Q: What are the target and the starting design?

A: The target is a UspA domain protein from Alicyclobacillus: MKHIVWAVDGSDCAWRAGDFARDFLEKWPEARLTAVFVHVPAVPTSEWTAEYAVQMEREAEKLAGELRGEIERRFAAFGPRVAFRVEHGAPAERIVRAADELGADLIVLGSHGKSTVDRLLMGSVSTAVLHRAKQAVLVVR

The starting design is a 92-residue minibinder: SEEEEEEEEEYIEKIAEEVEQMFPAFLRNGQEPEAFINLSNLKEEERKEKLRELLEEMAEKFRKENPDVEVEVYERSRNEIGIRLAKKREEQ

Predicted complex (target, then binder):
């Protein structure tokens, strides 16, 4: 285990996936972790819709900042072995692309995101990552 | 081709090693993670079957070494293997 990509979106299951990633970093001293947050750009269609889109971009920036800070706090003991990346675009495609570019051995993610209503089901992002990835995919509920 | 066979054998060995490295993390109490492997990255049906068999062998070894853990290897779909681990419940 040399490099892990962890998809984060602030959901509880994504944080639980981070706990497994931390266990790997503890077990494998040479392992590295890259946390990937993917923001889907808002596309405005009218004047007040444009105001909503600006608000959504600001909320995404705030969430990314909060995730970075919390990840830095939780993973402080690992120092430079942990990185945080913000990607823009389709979540599953960007997660898999990041894993391929980094030469990751494992992709770790929560079973669902914040918008999924049933915690027992895999969400669309995790399902799409599973179908696209050539790495093993660890899914945490 | 010979080059494709070597790449697929290296891939199989890499995946098997990575799955084996995940198993100790599964011993955390109260967590039931699931790993998935997409076999579509292997073109040869023989190579897909080799990986399935290797994953089951590793699961059996892990069960033997960790009698308090349930390990299930299953086909999620034709080209998708799932591996589910959970600590066995203590009687209450």
């Amino acid at each position: 285990m040399k490099h892990i990509v962890w998809a984060v979106d602030g959901s509880d299951c994504a944080w639980r996936a981070g706990d497994f990633a931390r266990d790997f970093l503890e077990k494998w001293p040479e392992a590295r972790l890259t946390a990937v947050f993917v923001h889907v750009p808002a596309v405005p269609t009218s004047e007040w819709t444009a105001e909503y889109a600006v608000q959504m971009e600001r909320e995404a920036e705030k969430l990314a900042g909060e995730l970075r800070g919390e990840i830095e706090r939780r993973f402080a003991a690992f120092g430079p072995r942990v990185a945080f990346r913000v990607e823009h675009g389709a979540p599953a495609e960007r997660i898999v692309r990041a894993a391929d570019e980094l030469g990751a051995d494992l992709i770790v993610l929560g079973s669902h995101g914040k918008s999924t209503v049933d915690r027992l089901l895999m969400g669309s992002v995790s399902t799409a990552v599973l179908h696209r990835a050539k790495q093993a995919v660890l899914v945490v509920r | 081709s010979e080059e494709e066979e070597e790449e697929e054998e290296e891939y199989i060995e890499k995946i098997a090693e990575e799955v084996e490295q995940m198993f100790p993390a599964f011993l955390r109490n109260g967590q039931e993670p699931e790993a998935f492997i997409n076999l579509s990255n292997l073109k040869e049906e023989e190579r897909k079957e080799k990986l399935r068999e290797l994953l089951e062998e590793m699961a059996e070894k892990f069960r033997k070494e960790n009698p308090d853990v349930e390990v299930e290897v299953y086909e999620r779909s034709r080209n998708e293997i799932g591996i589910r681990l959970a600590k066995k419940r203590e009687e209450q």

All structures and binding effects described here are computed, not measured.

Q: Where does the binder sit?

A: Its first strand pairs with the target strand carrying V137 and V139. Its first helix covers the target's hydrophobic F20, F24, L106 and L138, bordered by charged D23 and D105. Other binder residues reach the target's L130, H131 and the loop around K134.

Q: Trial 1 makes E34W/N41Y, in the first strand and the following loop. What happens?

A: The pair is expected to reduce affinity. W34 keeps the backbone hydrogen bond to target V139, but rests against R141 without glutamate's salt bridge. Y41 moves its hydrogen bond from the backbone of target A133 to that of R132. The lost charge pair may matter, though neither change is isolated.

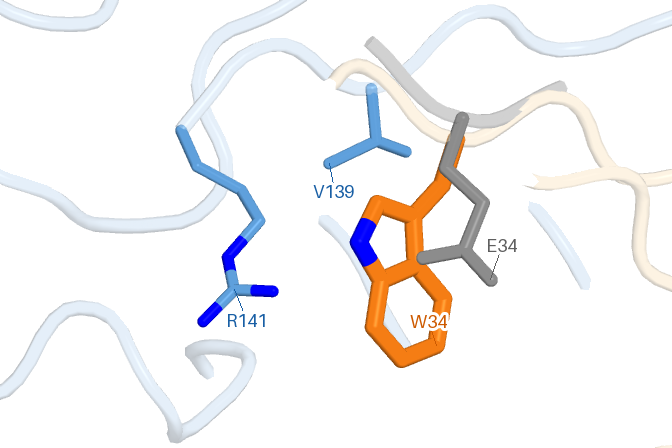
E34W beside target V139 and R141, with the old side chain gray, the new one orange and target residues blue. Only one of the repeated predictions is pictured each time, with dashes for its possible hydrogen bonds; some don't hold up in repeat predictions, and the text doesn't count them.

Q: Trial 2 is Q21R, in the first helix. How does it fare?

A: Computed binding goes down. Q21 touches target M1 and W28 and hydrogen-bonds to the M1 backbone. Arginine retains only the W28 contact, so its long, charged side chain may fit this spot poorly.

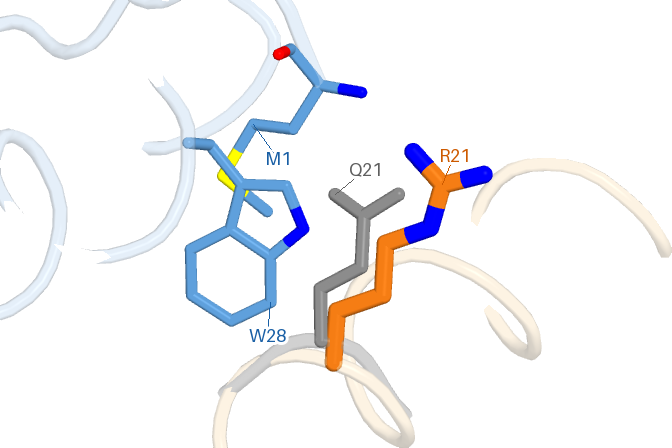
Q21R with target M1 and W28.

Q: What about A25E/E34T/F36D in trial 3?

A: The calculation strongly disfavors it and finds no reliable bound arrangement. In the template, still the starting design, A25 faces target F20 and F24, E34 pairs with R141, and F36 lies against M122, L130 and V139. Putting carboxylates on hydrophobic surfaces while removing a salt bridge is plausibly costly, but the blame cannot be divided.

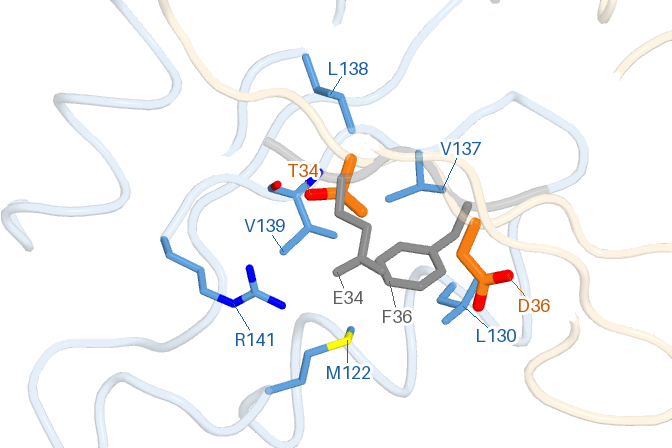
F36D and E34T overlaid on the earlier pose, near target M122, L130, V139 and R141.

Q: Trial 4 tries M22S, in the first helix. What follows?

A: It is predicted to destabilize the complex greatly. Methionine reaches target F24, L106 and L138, whereas serine touches F20 and F24 and misses both leucines. Binder Y11 and N41 also lose contacts around target K134. A small, polar side chain probably leaves this hydrophobic patch underfilled.

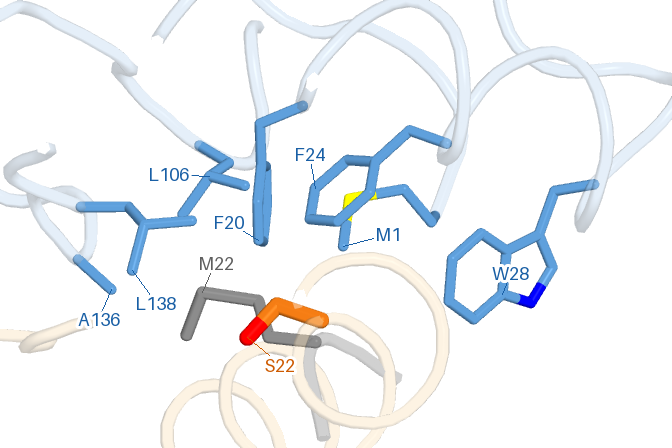
M22S among target F20, F24, L106 and L138.

Q: And R76Y, on the second strand, in trial 5?

A: This change is expected to enhance affinity, and it enters the template. Arginine touches target L130, while tyrosine reaches both L130 and M122. An aromatic ring likely suits these nonpolar neighbors better than a charged group does.

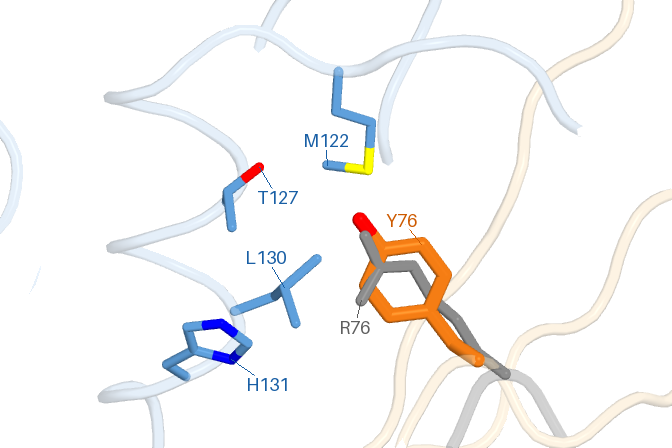
R76Y near target M122 and L130.

Q: Trial 6 lengthens a loop side chain with N41Q. What is the effect?

A: Computed binding is essentially unchanged, so N41 stays. Glutamine keeps the contact with target K134 and adds a hydrogen bond to its backbone. Meanwhile binder Y11 loses target K134 and Y76 loses M122, which may offset the gain.

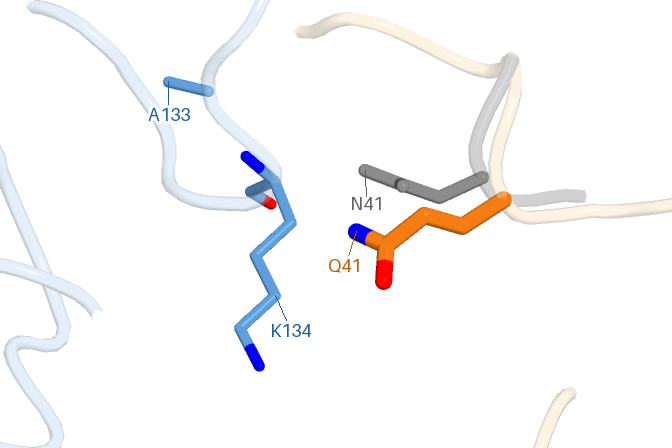
N41Q beside target A133 and K134.

Q: Trial 7 combines I37M/Y74E, on the first and second strands. What comes of it?

A: Predicted affinity falls sharply, and the binder has no dependable placement. I37 only grazes target A136 and Y74 has no persistent partner on the target, so the contacts do not explain this. The changes might disturb the binder's own fold.

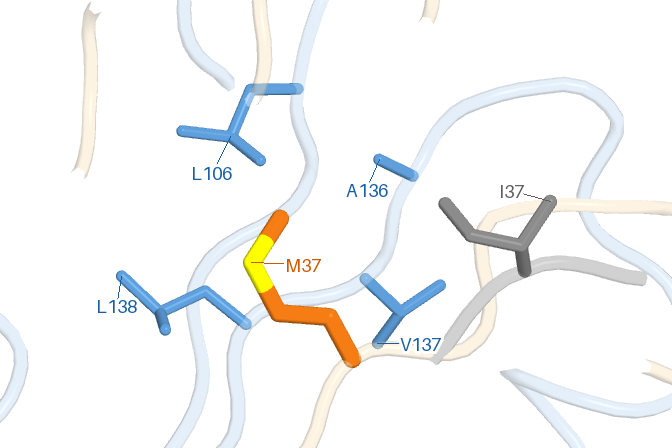
I37M overlaid on the earlier pose, near target L106, A136, V137 and L138.

Q: How does R28Y, in the first helix, do in trial 8?

A: The calculation is about indifferent, and the template keeps arginine. Binder R28 forms a salt bridge with target D23, while tyrosine makes no lasting contact. That bridge appears dispensable here.

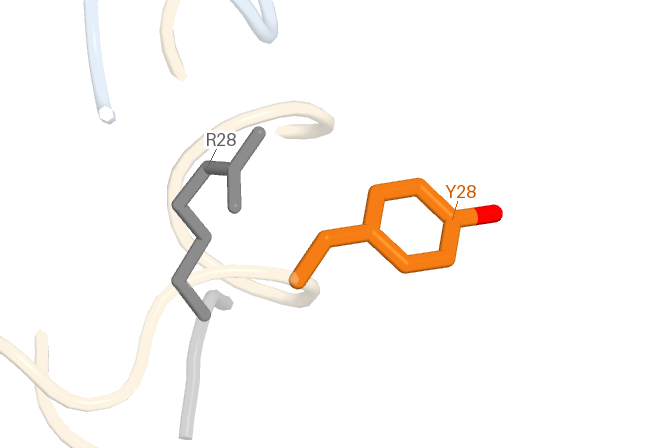
R28Y with the old binder overlaid on the new pose, and no target residue close enough to draw.

Q: Trial 9 places M22E/A25R in the same helix. What is the result?

A: The pair is strongly disfavored by the calculation, with no credible binding mode. Binder M22 normally meets target F24, L106 and L138, and A25 also touches F24. Both changes bring charge to a nonpolar surface, where shedding water is probably expensive.

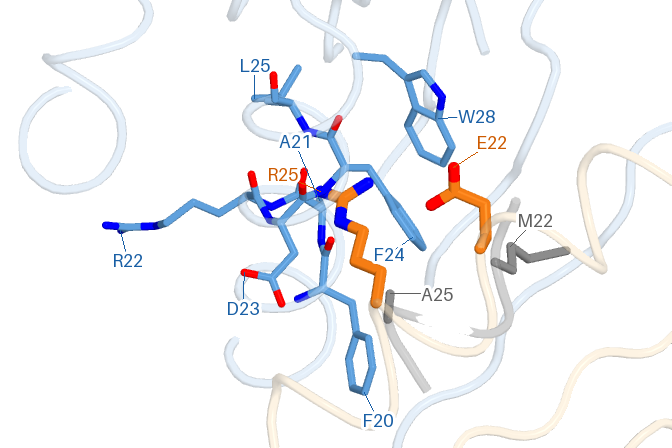
M22E and A25R overlaid on the earlier pose, near target F20, D23 and F24.

Q: Trial 10 is E18Q/Q31S, in the first helix and the loop after it. How does it compare?

A: Computed binding goes up, and both changes are carried forward. E18 sits close to target D105, negative against negative. Neutral Q18 instead hydrogen-bonds to the backbone at target D105 and A136 and touches Q135. S31 keeps target F20 but gives up R16, and some other contacts lapse, including binder K14's salt bridge to D105. Relief of repulsion is a likely explanation, though E18Q is not tested alone.

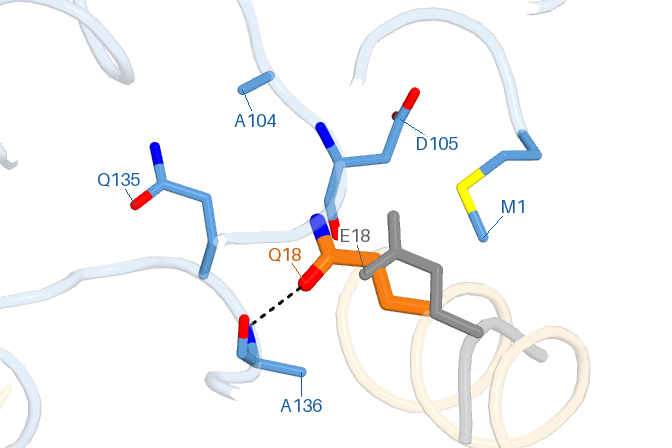
E18Q near target D105, Q135 and A136.

Q: What does M22R/P24F do to the helix contacts in trial 11?

A: It is expected to reduce affinity severely, and no trustworthy complex emerges. In the template, M22 contacts target L106 and L138, and P24 touches target K27. Arginine puts a charge by those leucines, while replacing proline may alter the helix's shape. Either could contribute.

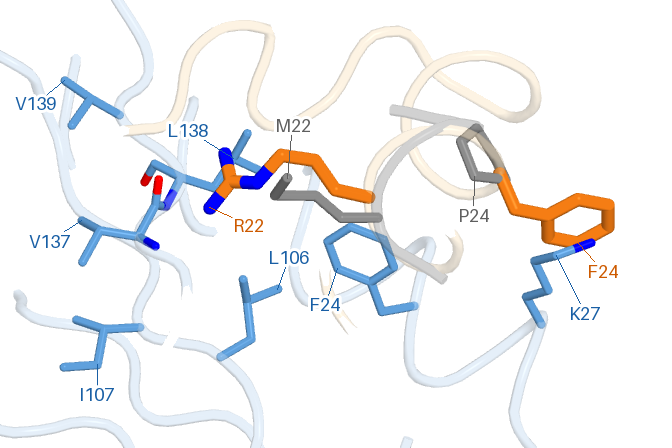
M22R and P24F overlaid on the earlier pose, near target K27, L106 and L138.

Q: Trial 12 makes N29H, at the end of that helix. What is predicted?

A: A large drop in computed binding. N29 has no regular target partner in this template, whereas histidine touches target D19, F20 and D23 and hydrogen-bonds to D23. Nearby helix residues gain contacts too, but farther away binder Y11 loses target K134, I15 loses Q135, and Q18 loses its bond to A136. The ring may shift the helix, although the contacts alone hardly explain so large a drop.

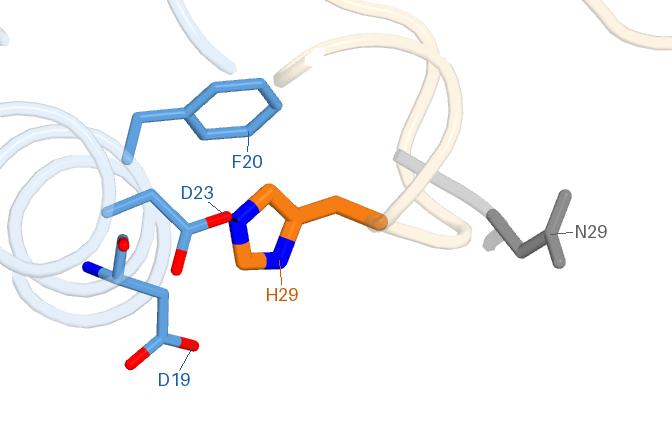
N29H with target D19, F20 and D23.

Q: Trial 13 spreads I15T/N41M/E80A across the helix, a loop and the third strand. What happens?

A: Together they are predicted to destabilize the complex substantially. I15 touches target Q135, N41 hydrogen-bonds to the A133 backbone, and E80 touches L130 and hydrogen-bonds to H131. None of the replacements holds a target contact, and binder Q18 loses D105. Gains at binder K14 and Q21 apparently cannot compensate.

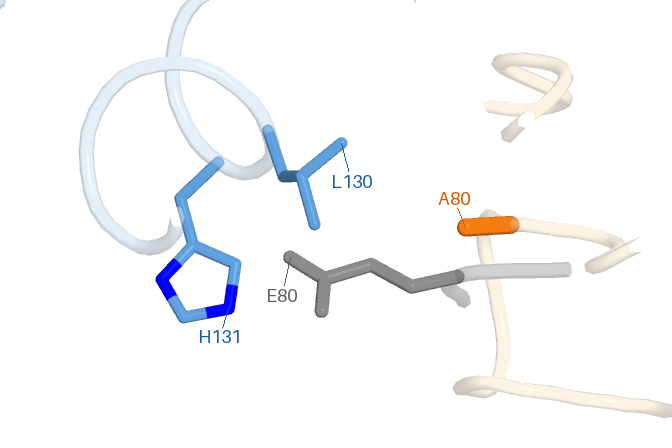
E80A beside target L130 and H131.

Q: And M22Q/E34Q/E80A in trial 14?

A: Computed binding goes far down, leaving the binder's position uncertain. The changes put a polar amide by target L106 and L138, remove the charge that pairs with R141, and delete the side chain bonded to H131. Their separate costs are unknown.

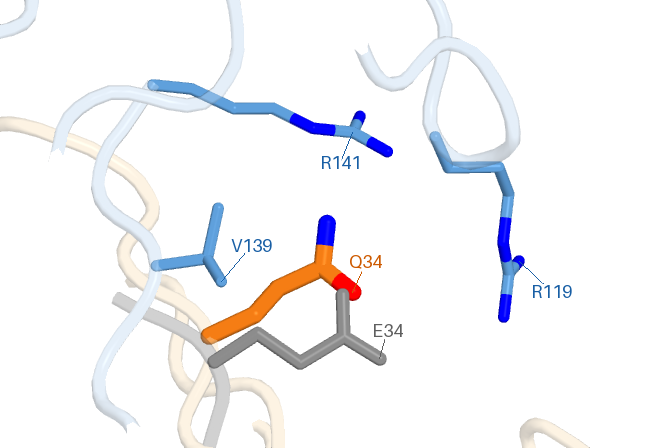
E34Q with target R119, V139 and R141.

Q: Trial 15 introduces E17G/Q21A in the helix and A35L in the first strand. How does that go?

A: The calculation favors it, and all three join the template. A21 gives up glutamine's hydrogen bond to target M1 but sits against F24, K27 and W28. L35 rests on target L138, which alanine only brushes. G17 lightly meets target K27 and W28, where E17 has no stable contact. Binder K14 regains its salt bridge to target D105, while Y11 and I15 lose K134 and Q135. Smaller helix residues may permit a closer approach as leucine fills space, but the credit belongs to the set.

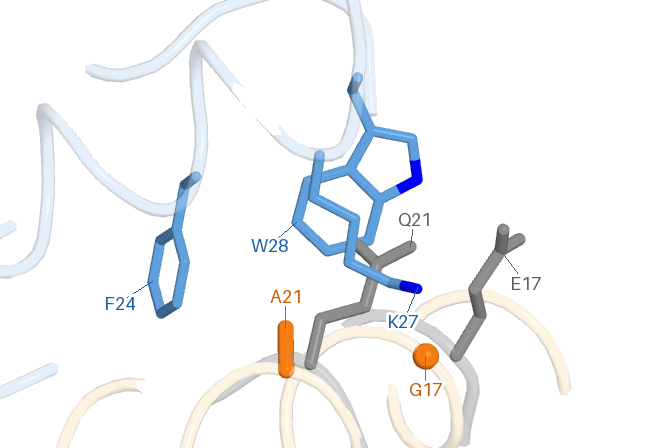
Q21A and E17G near target F24, K27 and W28, with the old binder overlaid on the new pose.

Q: What of A25D/R28Q/S31T, in the helix and adjoining loop, in trial 16?

A: Affinity is expected to fall. D25 brings a negative charge close to target D23, and Q28 loses the salt bridge to it. T31 adds target F20, but binder N29 loses the contacts with D19, F20 and D23 that it makes in this template. Since R28Y is tolerated, repulsion from D25 is the likelier suspect, though unproven.

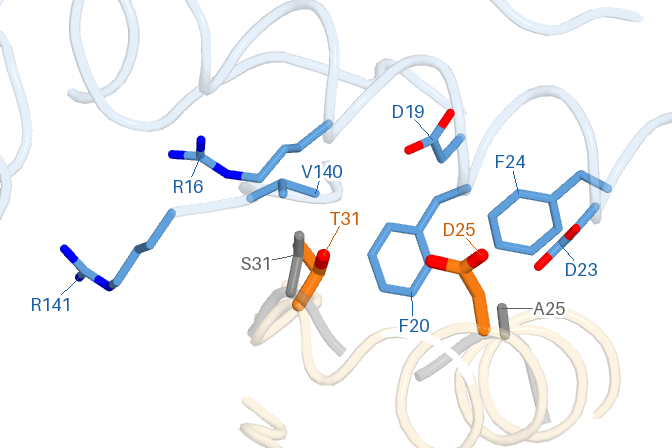
A25D and S31T near target R16, F20 and D23.

Q: Trial 17 pairs A25H/E34W. What is the outcome?

A: The combination is predicted to destabilize the complex. H25 adds a contact with target D19 and a hydrogen bond to D23. W34 keeps the strand pairing and reaches target L120, but forfeits the R141 salt bridge. That loss also occurs in trial 1, suggesting the charge pair matters, although histidine may share the cost.

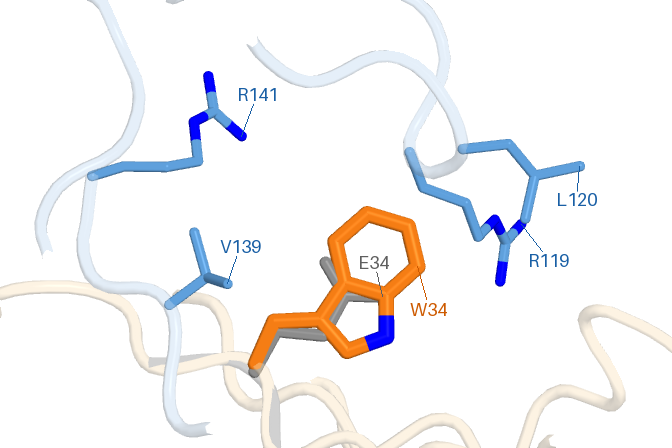
E34W near target L120, V139 and R141.

Q: How does A25Y/R28K fare in trial 18?

A: It is disfavored by the calculation. K28 preserves the salt bridge to target D23, while Y25 leaves target F20 and reaches F24 and K27. Binder M22 gains target F24, and F26 and P33 gain L138, but A21 loses F24, and K14 and Q18 lose contacts with D105. The bulky ring may push the helix out of its preferred position.

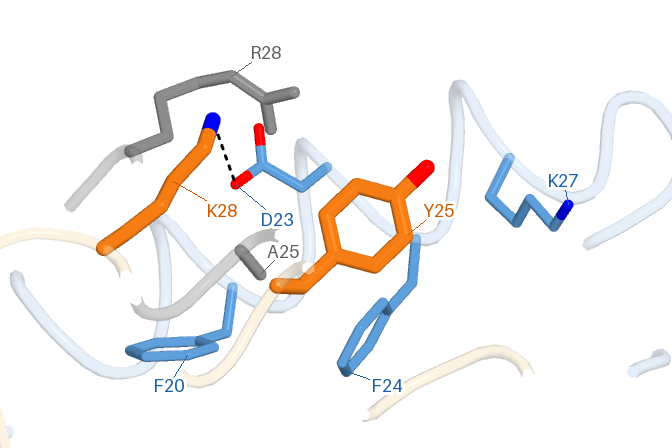
A25Y and R28K with target F20, D23, F24 and K27.

Q: Trial 19 makes S31A/P33A, where the loop enters the first strand. What changes?

A: Computed binding stays about level, and the template is retained. The alanines keep the same partners, target R16 for position 31 and F20 for position 33. Binder E32 gains a salt bridge to target R141 without a clear net benefit.

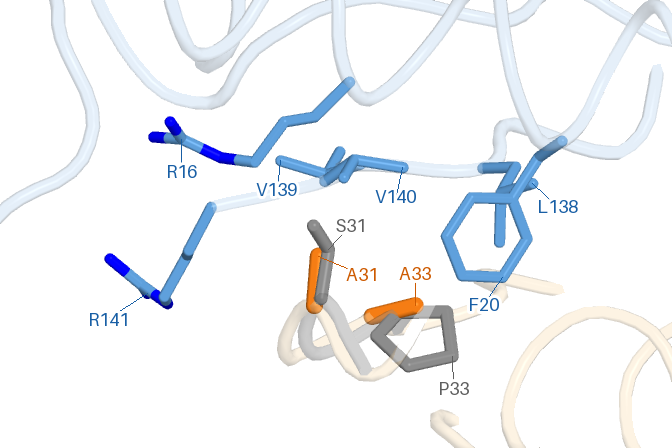
P33A and S31A near target R16, F20 and R141.

Q: Which design is best overall?

A: The one from trial 15, carrying E17G/E18Q/Q21A/Q31S/A35L/R76Y. The calculation favors it greatly over the start and is confident of its interface.

Its sequence is: SEEEEEEEEEYIEKIAGQVEAMFPAFLRNGSEPELFINLSNLKEEERKEKLRELLEEMAEKFRKENPDVEVEVYEYSRNEIGIRLAKKREEQ

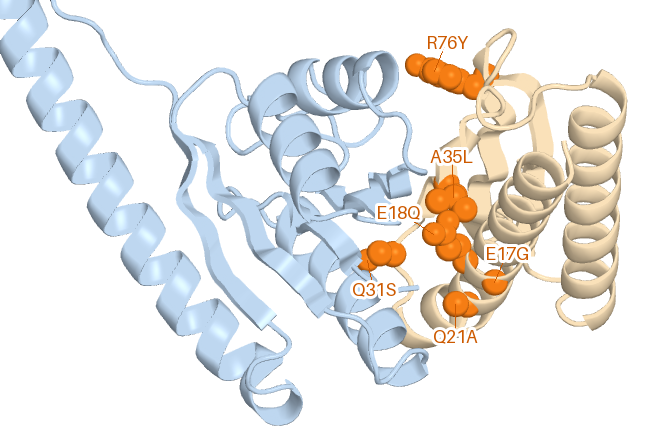
The final complex, with the target pale blue, the binder pale orange and side chains that differ from the start as orange spheres.

Q: What does this target want from a binder?

A: The predictions favor a strand whose backbone pairs with target V137 and V139, flanked by hydrophobic side chains. Binder M22 and L35 cover target L138, F36 covers M122, L130 and V139, and tyrosine at 76 improves on arginine beside L130. Shrinking M22 to serine is strongly disfavored, as is every combination making it polar or charged.

The preferred helix has small residues at 21 and 25, facing the target's aromatic side chains, and neutral glutamine at 18 beside target D105. Among the polar contacts, binder E34 pairing with target R141 looks worth keeping, and K14 pairs with D105. Binder R28's salt bridge seems optional, and positions 31 and 33 accept alanine. Much of this evidence comes from combined changes.

The calculations argue against charge on the hydrophobic patch, acids next to target D23 or D105, arginine at binder position 21, and added bulk at 25 or 29, even when the larger side chain makes new contacts.